# Mutating a nanobody against a retinoic acid-binding protein

The starting design is a 120-residue nanobody modelled against cellular retinoic acid-binding protein 1-like from Comatulida. Its CDR3 loop reaches between the target's strands and helices, while CDR1 and CDR2 rest mainly against the helices and nearby loops.

Target sequence: MANFSGTWKLKEAQNFEELLEKVGITPELKAKLSSSDAVPTVEIKQDGDNFTIKTITKLKTRENSFKVGETFVDQDIKEIKGIDVTVKSAWEGGKLVLTNAKEATGTKAERELVNGEMHVTFTYQGVVAKRIFTKA

Starting nanobody: QVQLQESGGGLVQPGGSLRLSCAASGSVSGYLVIGWYRQAPGKQREQVATIIASGSTAYADSVKGRFTISRDNAKNTVYLQMNSLKPEDTAVYYCNAVVDTSVDLFDKSWGQGTQVTVSS

Modelled complex:
């Protein structure tokens, strides 16, 4: 079972411009994000199937806690929008897979460890992008 | 459930001004991106103006210098100030917002739209 515990810093992003455009952030606007929320420090605490994932930027700190195999209400969405959006979590082939069924096309995040690096694959409205993080 | 409500549309003469409002049910500074799109009859919906959490903005070339997006965190509202309106600005204007989360998911919200008509 993979253990994602640690403090993670972004090393590389792949196909992220297409993803950003789909969410409404153009390459032009991304260039204006010199110290932005787009590149957070990720802190993960994992004890077996129990996770706390925290993202930290200059502007905000976001956090969710969950147990794999159980659904949870996304606290970031609840704090920002005041609504309950349920997230499903599962282990699939050694990957941690989280899904949000709110969007018709689905939103998915997949995490795996590859040679001590955390690979996060994002799916949003048919666009697939990837971030690679190294342990700080 | 209505998470974004647009208002401020209407009929205006060429050269006139309107101010659109997008009232959010939560904090407007918490969204990854929030902004305005428009759709004219028979055309694809197009991005007009956006603002991100840091306050940086981007505009479609067709509206630069005429439209200004802003936000008021105390009122949880994003505004589109539209000046020097032209007949080609006639469209339904939609507020749109995206939240990213600590678990790397995205959640997108659309308003119901407000009609802007520019004609004499």
């Amino acid at each position: 079972m993979a253990n994602f515990s640690g403090t993670w810093k972004l090393k590389e992003a792949q196909n992220f411009e297409e993803l950003l455009e789909k969410v409404g952030i153009t390459p032009e606007l991304k260039a204006k994000l010199s110290s932005s929320d787009a590149v957070p420090t990720v802190e993960i605490k994992q004890d077996g199937d129990n996770f706390t994932i925290k993202t930290i930027t200059k502007l905000k700190t976001r956090e969710n806690s969950f147990k794999v195999g159980e659904t949870f209400v996304d606290q970031d969405i609840k704090e920002i929008k005041g609504i309950d959006v349920t997230v499903k979590s599962a282990w699939e082939g050694g990957k941690l897979v989280l899904t949000n069924a709110k969007e018709a096309t689905g939103t998915k995040a997949e995490r795996e460890l590859v040679n001590g690096e955390m690979h996060v694959t994002f799916t949003y409205q048919g666009v697939v992008a990837k971030r690679i993080f190294t342990k700080a | 459930q209505v998470q974004l409500q647009e208002s401020g549309g209407g009929l205006v003469q060429p050269g006139g001004s309107l101010r659109l409002s997008c009232a959010a049910s939560g904090s407007v500074s918490g969204y990854l991106v929030i902004g305005w799109y428009r759709q004219a009859p028979g055309k694809q919906r197009e991005q007009v103006a956006t603002i991100i959490a840091s306050g940086s903005t981007a505009y479609a070339d067709s509206v630069k210098g005429r439209f200004t997006i802003s936000r008021d965190n105390a009122k949880n509202t994003v505004y589109l100030q539209m000046n020097s309106l032209k007949p080609e600005d006639t469209a339904v204007y939609y507020c749109n917002a995206v939240v990213d989360t600590s678990v790397d998911l995205f959640d997108k919200s659309w308003g119901q739209g407000t009609q802007v008509t520019v004609s004499s």

Numbering is sequential along each chain, with no antibody scheme. In the binder's CDR3, T101 and S102 meet target D74 and D76, and F106 lies against target L19, V23 and Y124. Binder Y31 leans on target I80 and K81, and binder I52 on target L29 and L33.

All structures and binding outcomes here come from a model, and none is measured. Each design mutates the working design, the best so far.

## Design 1: I52Y + A53P

What happens when CDR2 receives a tyrosine and a proline?

Prediction: Predicted affinity is much lower. Binder I52 originally meets target L29 and L33, while A53 grazes target L59. The variant has no reliable pose. A bulky ring or a constrained backbone could be responsible, but the two are not separated.

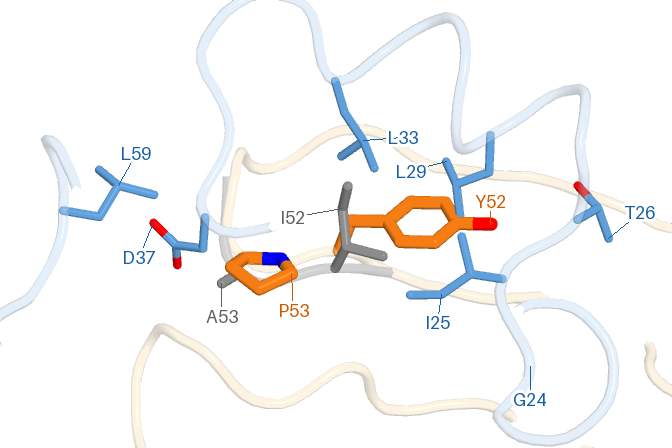
I52Y + A53P overlaid on the earlier pose near target L29, L33 and L59, with old side chains gray, new ones orange and target residues blue. Each close-up shows one of several predicted models, with close polar atoms joined by dashes; the discussion ignores those that don't recur across predictions.

## Design 2: Y31F + F106K

What if CDR1 loses a hydroxyl and a CDR3 phenylalanine becomes lysine?

Prediction: The pair gives far lower predicted affinity, and the binder cannot be placed with confidence. Phenylalanine could plausibly preserve Y31's packing against target I80 and K81. A charge replacing F106 among target L19, V23 and Y124 seems more disruptive, though neither mutation is isolated.

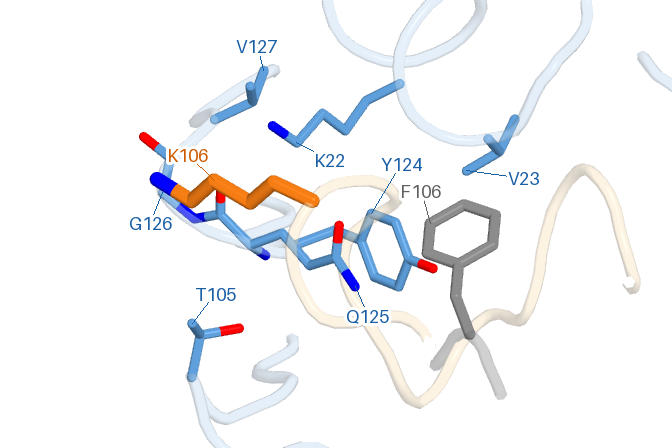
F106K overlaid on the earlier pose near target V23 and Y124.

## Design 3: V103T + D107A

How does CDR3 respond to gaining a hydroxyl and losing an acid?

Prediction: Predicted affinity is lower. Binder T103 keeps valine's contacts with target N64, F72 and L98. A107 still touches target I77 but gives up aspartate's salt bridges to target K81 and K102. Either mutation could carry the cost.

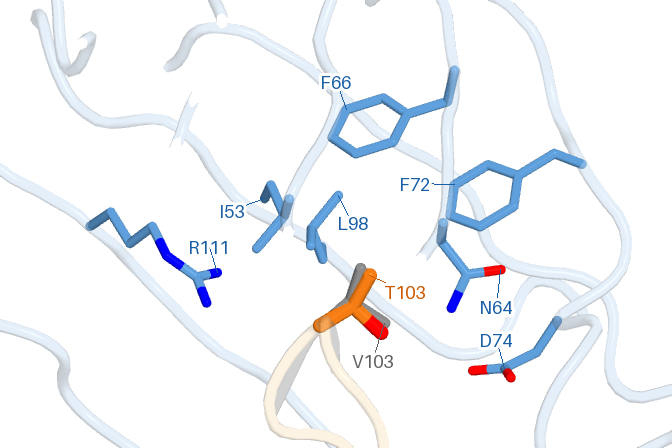
V103T beside target N64, F72 and L98.

## Design 4: I52T

What does threonine do in place of this CDR2 isoleucine?

Prediction: Much lower predicted affinity results, with no dependable pose. Threonine is shorter and more polar, so it probably covers the target's helical leucines, L29 and L33, poorly.

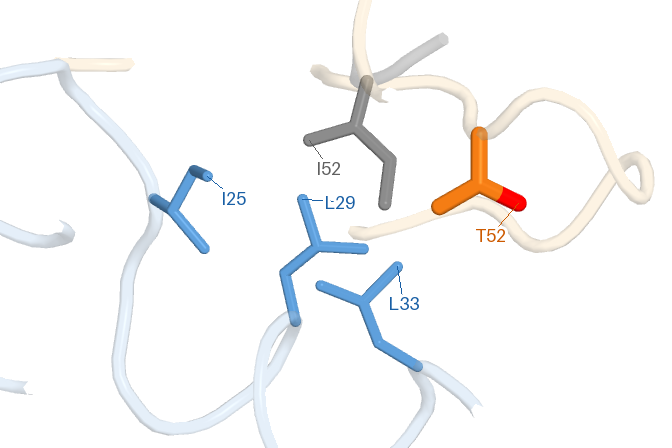
I52T near target I25, L29 and L33.

## Design 5: D107S

What if this CDR3 aspartate becomes serine?

Prediction: Predicted affinity is higher, and D107S enters the working design. Serine keeps the contact with target I77 and replaces the salt bridges with a hydrogen bond to target K81. A neutral hydroxyl may be cheaper to bury beside isoleucine while still satisfying the lysine, which the alanine of design 3 cannot do.

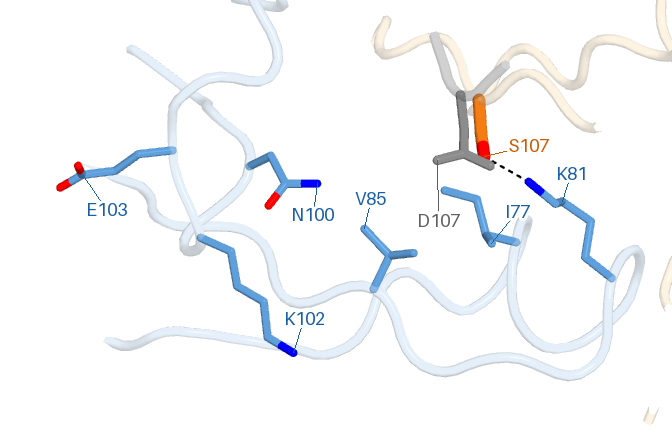
D107S beside target I77, K81 and K102.

## Design 6: F106Q

How does glutamine fare in place of this CDR3 ring?

Prediction: This design has far lower predicted affinity. No trustworthy pose emerges, but a polar amide is presumably a poor substitute for phenylalanine against target L19, V23 and Y124.

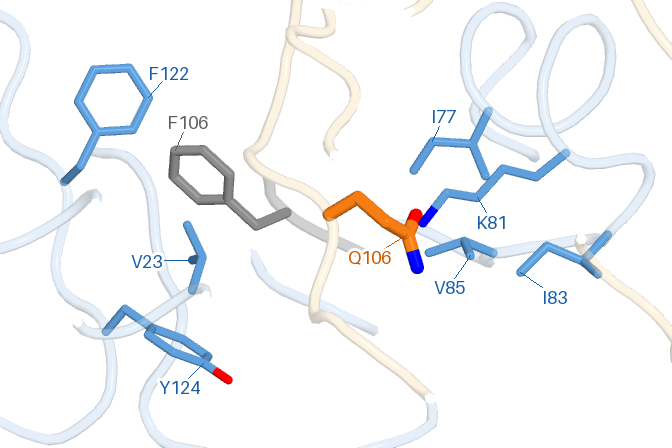
F106Q with target V23, F122 and Y124.

## Design 7: D104G

What follows from removing this CDR3 side chain?

Prediction: Higher predicted affinity follows, so D104G is carried forward. Aspartate forms a salt bridge with target R111 and touches target V120 and F122. Glycine makes little contact, but the backbone of binder V103 now hydrogen-bonds to R111. Removing a charge from hydrophobic neighbours, or freeing the loop to bend, may outweigh the lost bridge.

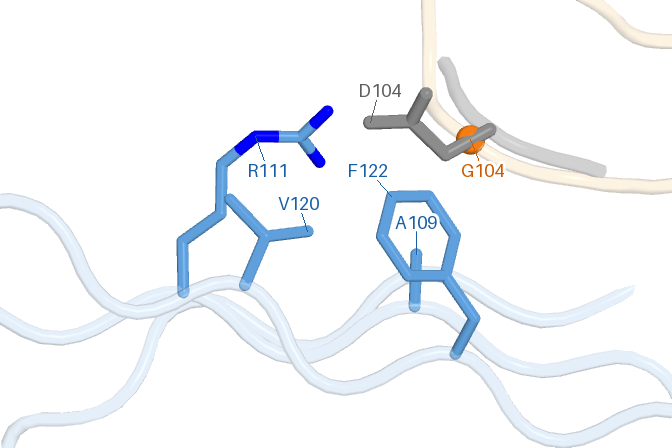
D104G near target R111, V120 and F122.

## Design 8: S102K

What if a CDR3 serine becomes lysine?

Prediction: Predicted affinity comes out much lower. Serine hydrogen-bonds to target N64 and D76. Lysine still touches both but trades those bonds for one to the backbone of target E63. It is probably too long for this polar site, and its charge sits near target R62.

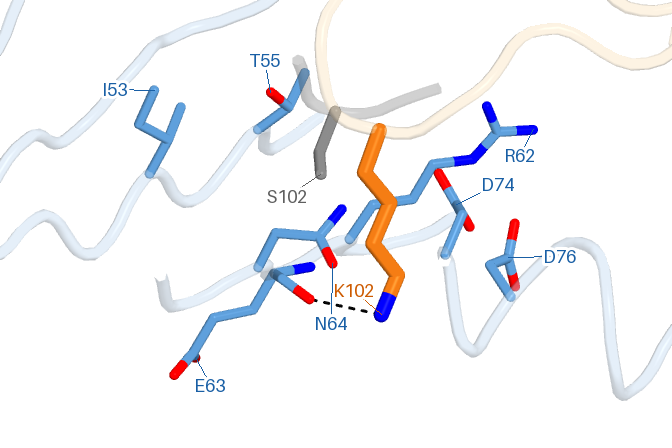
S102K among target R62, E63, N64 and D76.

## Design 9: G104I

How does isoleucine compare with the new CDR3 glycine?

Prediction: Isoleucine gives lower predicted affinity. It reaches target V87, and the backbone bond to target R111 passes from binder V103 to S102. With glycine ahead of both aspartate and isoleucine, small size or flexibility seems to matter most here.

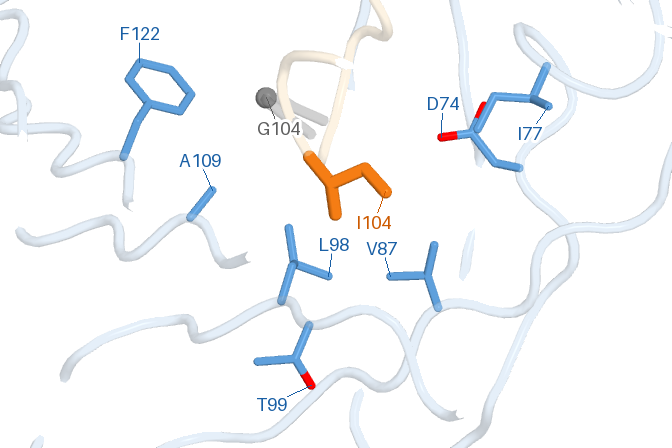
G104I near target V87, L98 and A109.

## Design 10: V33N

What does an amide do in place of this CDR1 valine?

Prediction: Predicted affinity is lower. Valine sits against target V23 and I25, whereas asparagine keeps I25 and hydrogen-bonds to the V23 backbone. Binder S27 and G30 lose their backbone bonds to target I80 and R62, suggesting that the new bond comes at the expense of CDR1's fit.

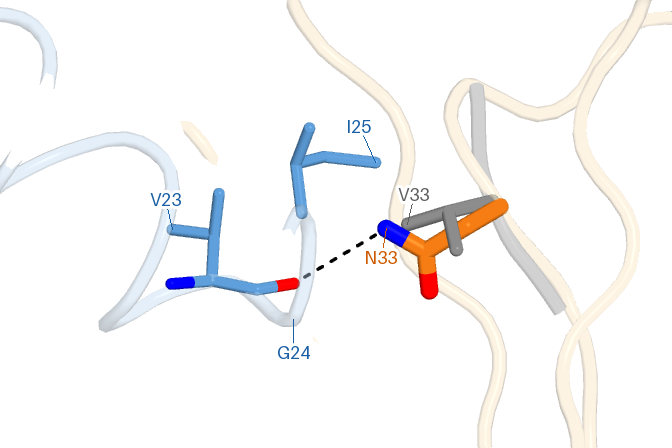
V33N near target V23, G24 and I25, with the old binder overlaid on the new pose.

## Design 11: T101S + V103T

What comes of these two small changes in CDR3?

Prediction: Predicted affinity is essentially unchanged, and the working design stays as it is. Binder S101 adds hydrogen bonds to target N64 and D76 but leaves target I77, while T103 adds one to target D74. The new bonds may only repay lost packing and the cost of shedding water.

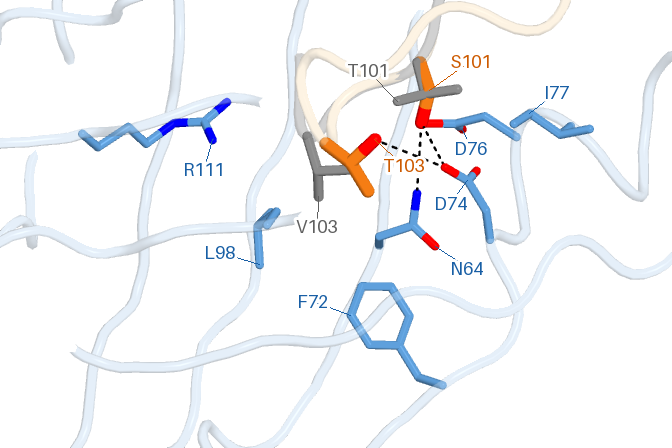
T101S + V103T beside target N64, D74 and D76.

## Design 12: G26Q + T57E

What if CDR1 gains a glutamine and CDR2 a glutamate?

Prediction: Together they give much lower predicted affinity. Binder Q26 presses on target I80, which glycine only brushes, and E57 keeps the backbone bond to target K32. Binder S27 and G30 lose their backbone bonds. CDR1 may be distorted, though the added charge could also contribute.

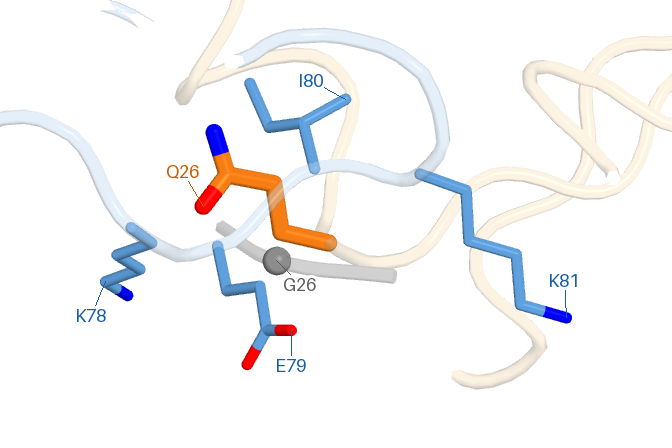
G26Q beside target I80 and K81.

## Design 13: V99M + K108E

How does CDR3 take a longer hydrophobic residue and a charge reversal?

Prediction: Predicted affinity is higher, and both mutations join the working design. Binder M99 keeps valine's contacts with target I80 and K81 and extends to D76 and I77 on the same helix. Binder residue 108 makes little contact before or after. Fuller packing and a favorable charge near target K81 are both plausible, and this pair cannot distinguish them.

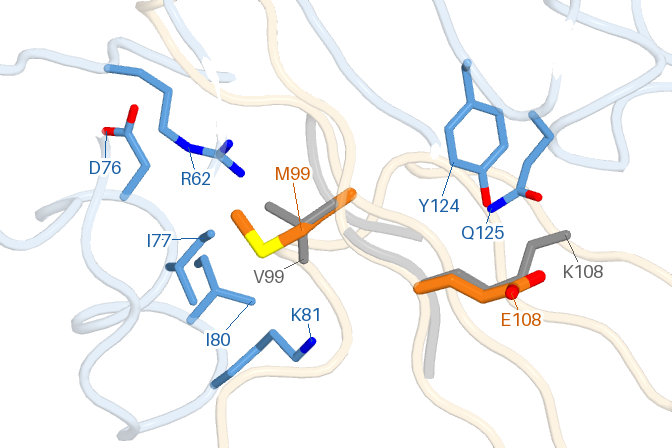
V99M + K108E with target D76, I77, I80, K81 and Y124.

## Design 14: L32K

What happens when a CDR1 leucine becomes lysine?

Prediction: Far lower predicted affinity results. Leucine rests on target I25, which lysine hardly reaches, and binder S25 and S27 lose their bonds to the backbone of target K81 and I80. The hydrophobic contact may help hold CDR1 in place.

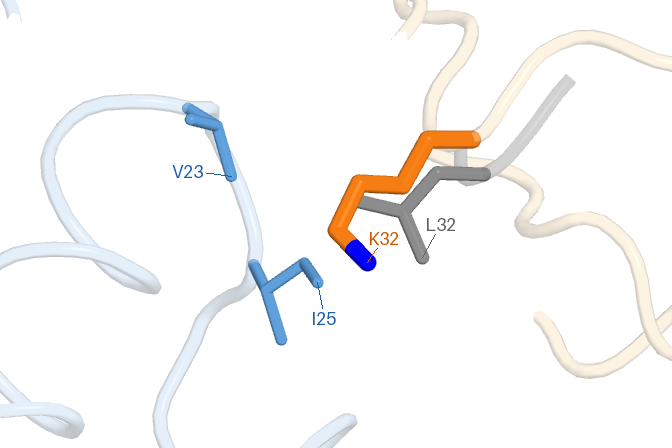
L32K near target V23 and I25.

## Design 15: E108I

What if the new CDR3 glutamate becomes isoleucine?

Prediction: Predicted affinity is much lower. Unlike glutamate, isoleucine settles against target V23 and Y124, but binder V33 loses target V23 and binder L32 loses target I25. The new side chain may compete with CDR1 for this patch.

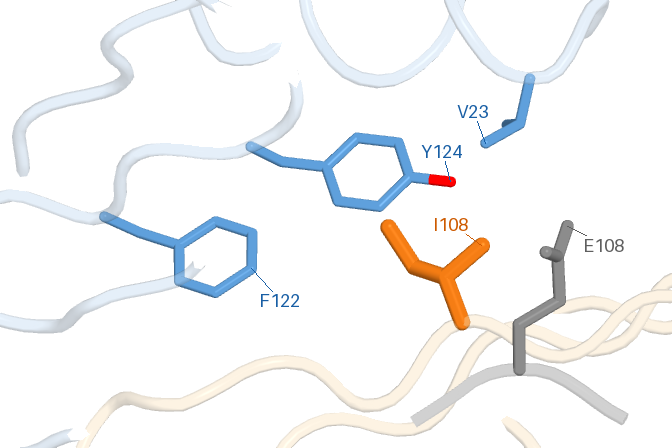
E108I with target V23, F122 and Y124.

## Design 16: G30L + L105W

What do larger residues do in CDR1 and CDR3?

Prediction: The combination has far lower predicted affinity. Binder L30 adds contacts with target K60 and I80, while W105 gains target L98 and N100 and loses A109. Elsewhere, binder S27 loses its backbone bond and CDR2 loses some packing. Either bulky residue could be displacing the binder.

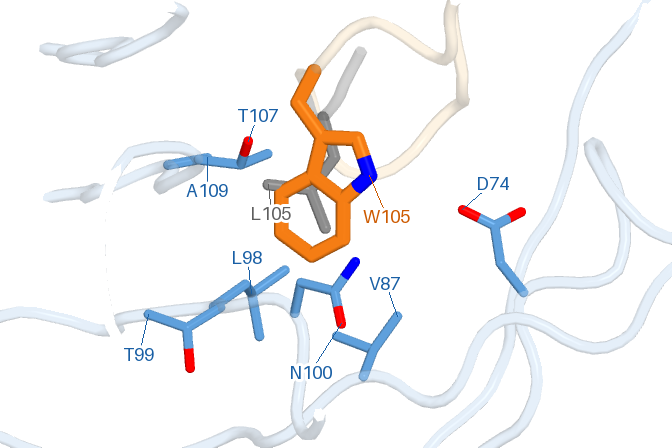
L105W among target V87, L98, N100 and T107.

## Design 17: Y31L

How does leucine compare with this CDR1 tyrosine?

Prediction: With leucine, predicted affinity is much lower. Tyrosine lies against target I80 and K81, whereas leucine finds no lasting contact, and binder S25 loses its bond to the K81 backbone. The ring's reach and flat face probably suit this helix.

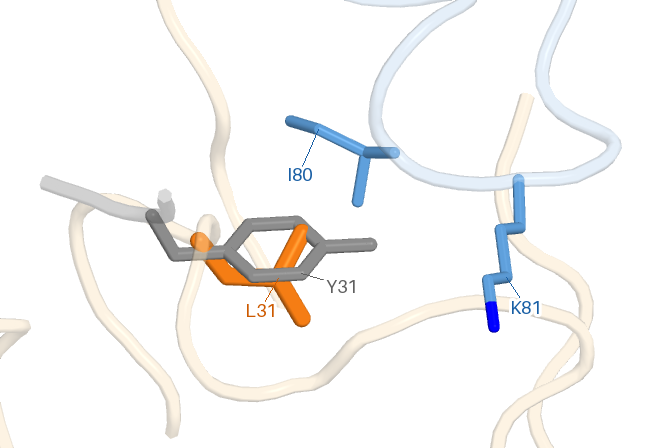
Y31L near target I80 and K81.

## Design 18: F106Y

What does adding a hydroxyl to this CDR3 ring do?

Prediction: Predicted affinity is far lower, and the pose shifts. Phenylalanine nestles among target L19, V23, F122 and Y124, but tyrosine only skims target K81 and Y124. The pocket apparently lacks room or a partner for a polar group, consistent with the glutamine and lysine variants.

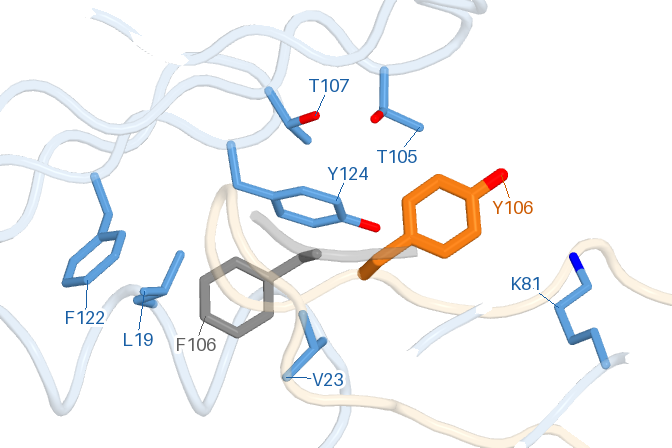
F106Y with target L19, V23, F122 and Y124.

## What this target wants

The best design is design 13, carrying V99M + D104G + D107S + K108E. Its predicted affinity is much higher than the starting design's, and its interface is modelled with confidence.

Final sequence: QVQLQESGGGLVQPGGSLRLSCAASGSVSGYLVIGWYRQAPGKQREQVATIIASGSTAYADSVKGRFTISRDNAKNTVYLQMNSLKPEDTAVYYCNAVMDTSVGLFSESWGQGTQVTVSS

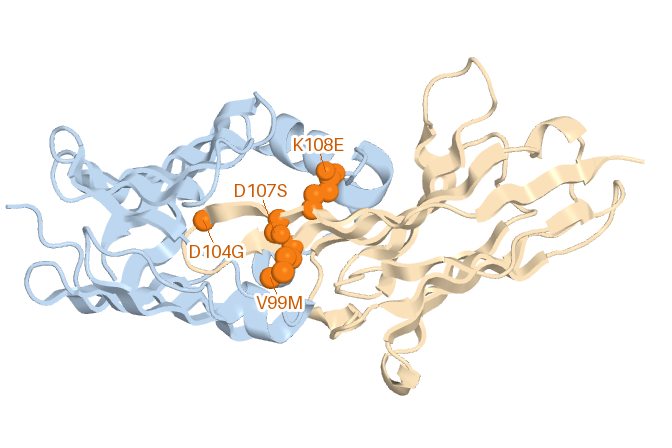
The final complex, with the target pale blue, the binder pale orange and side chains that differ from the start as orange spheres.

The predictions favor hydrophobic anchors on all three binder loops. These are phenylalanine at 106 for the target's L19, V23, F122 and Y124 pocket, isoleucine at 52 for target L29 and L33, and leucine and valine at 32 and 33 around target I25. Against target I80 and K81, they favor tyrosine at binder position 31, along with methionine at 99 when paired with glutamate at 108.

Within CDR3, the predictions also favor small residues: serine at 102 to bond with target N64 and D76, glycine at 104 near target R111, and serine at 107 beside target K81. They argue against polar groups on the binder's hydrophobic anchors, bulk at 102 or 104, and new contacts that cost CDR1 its existing hold on the target.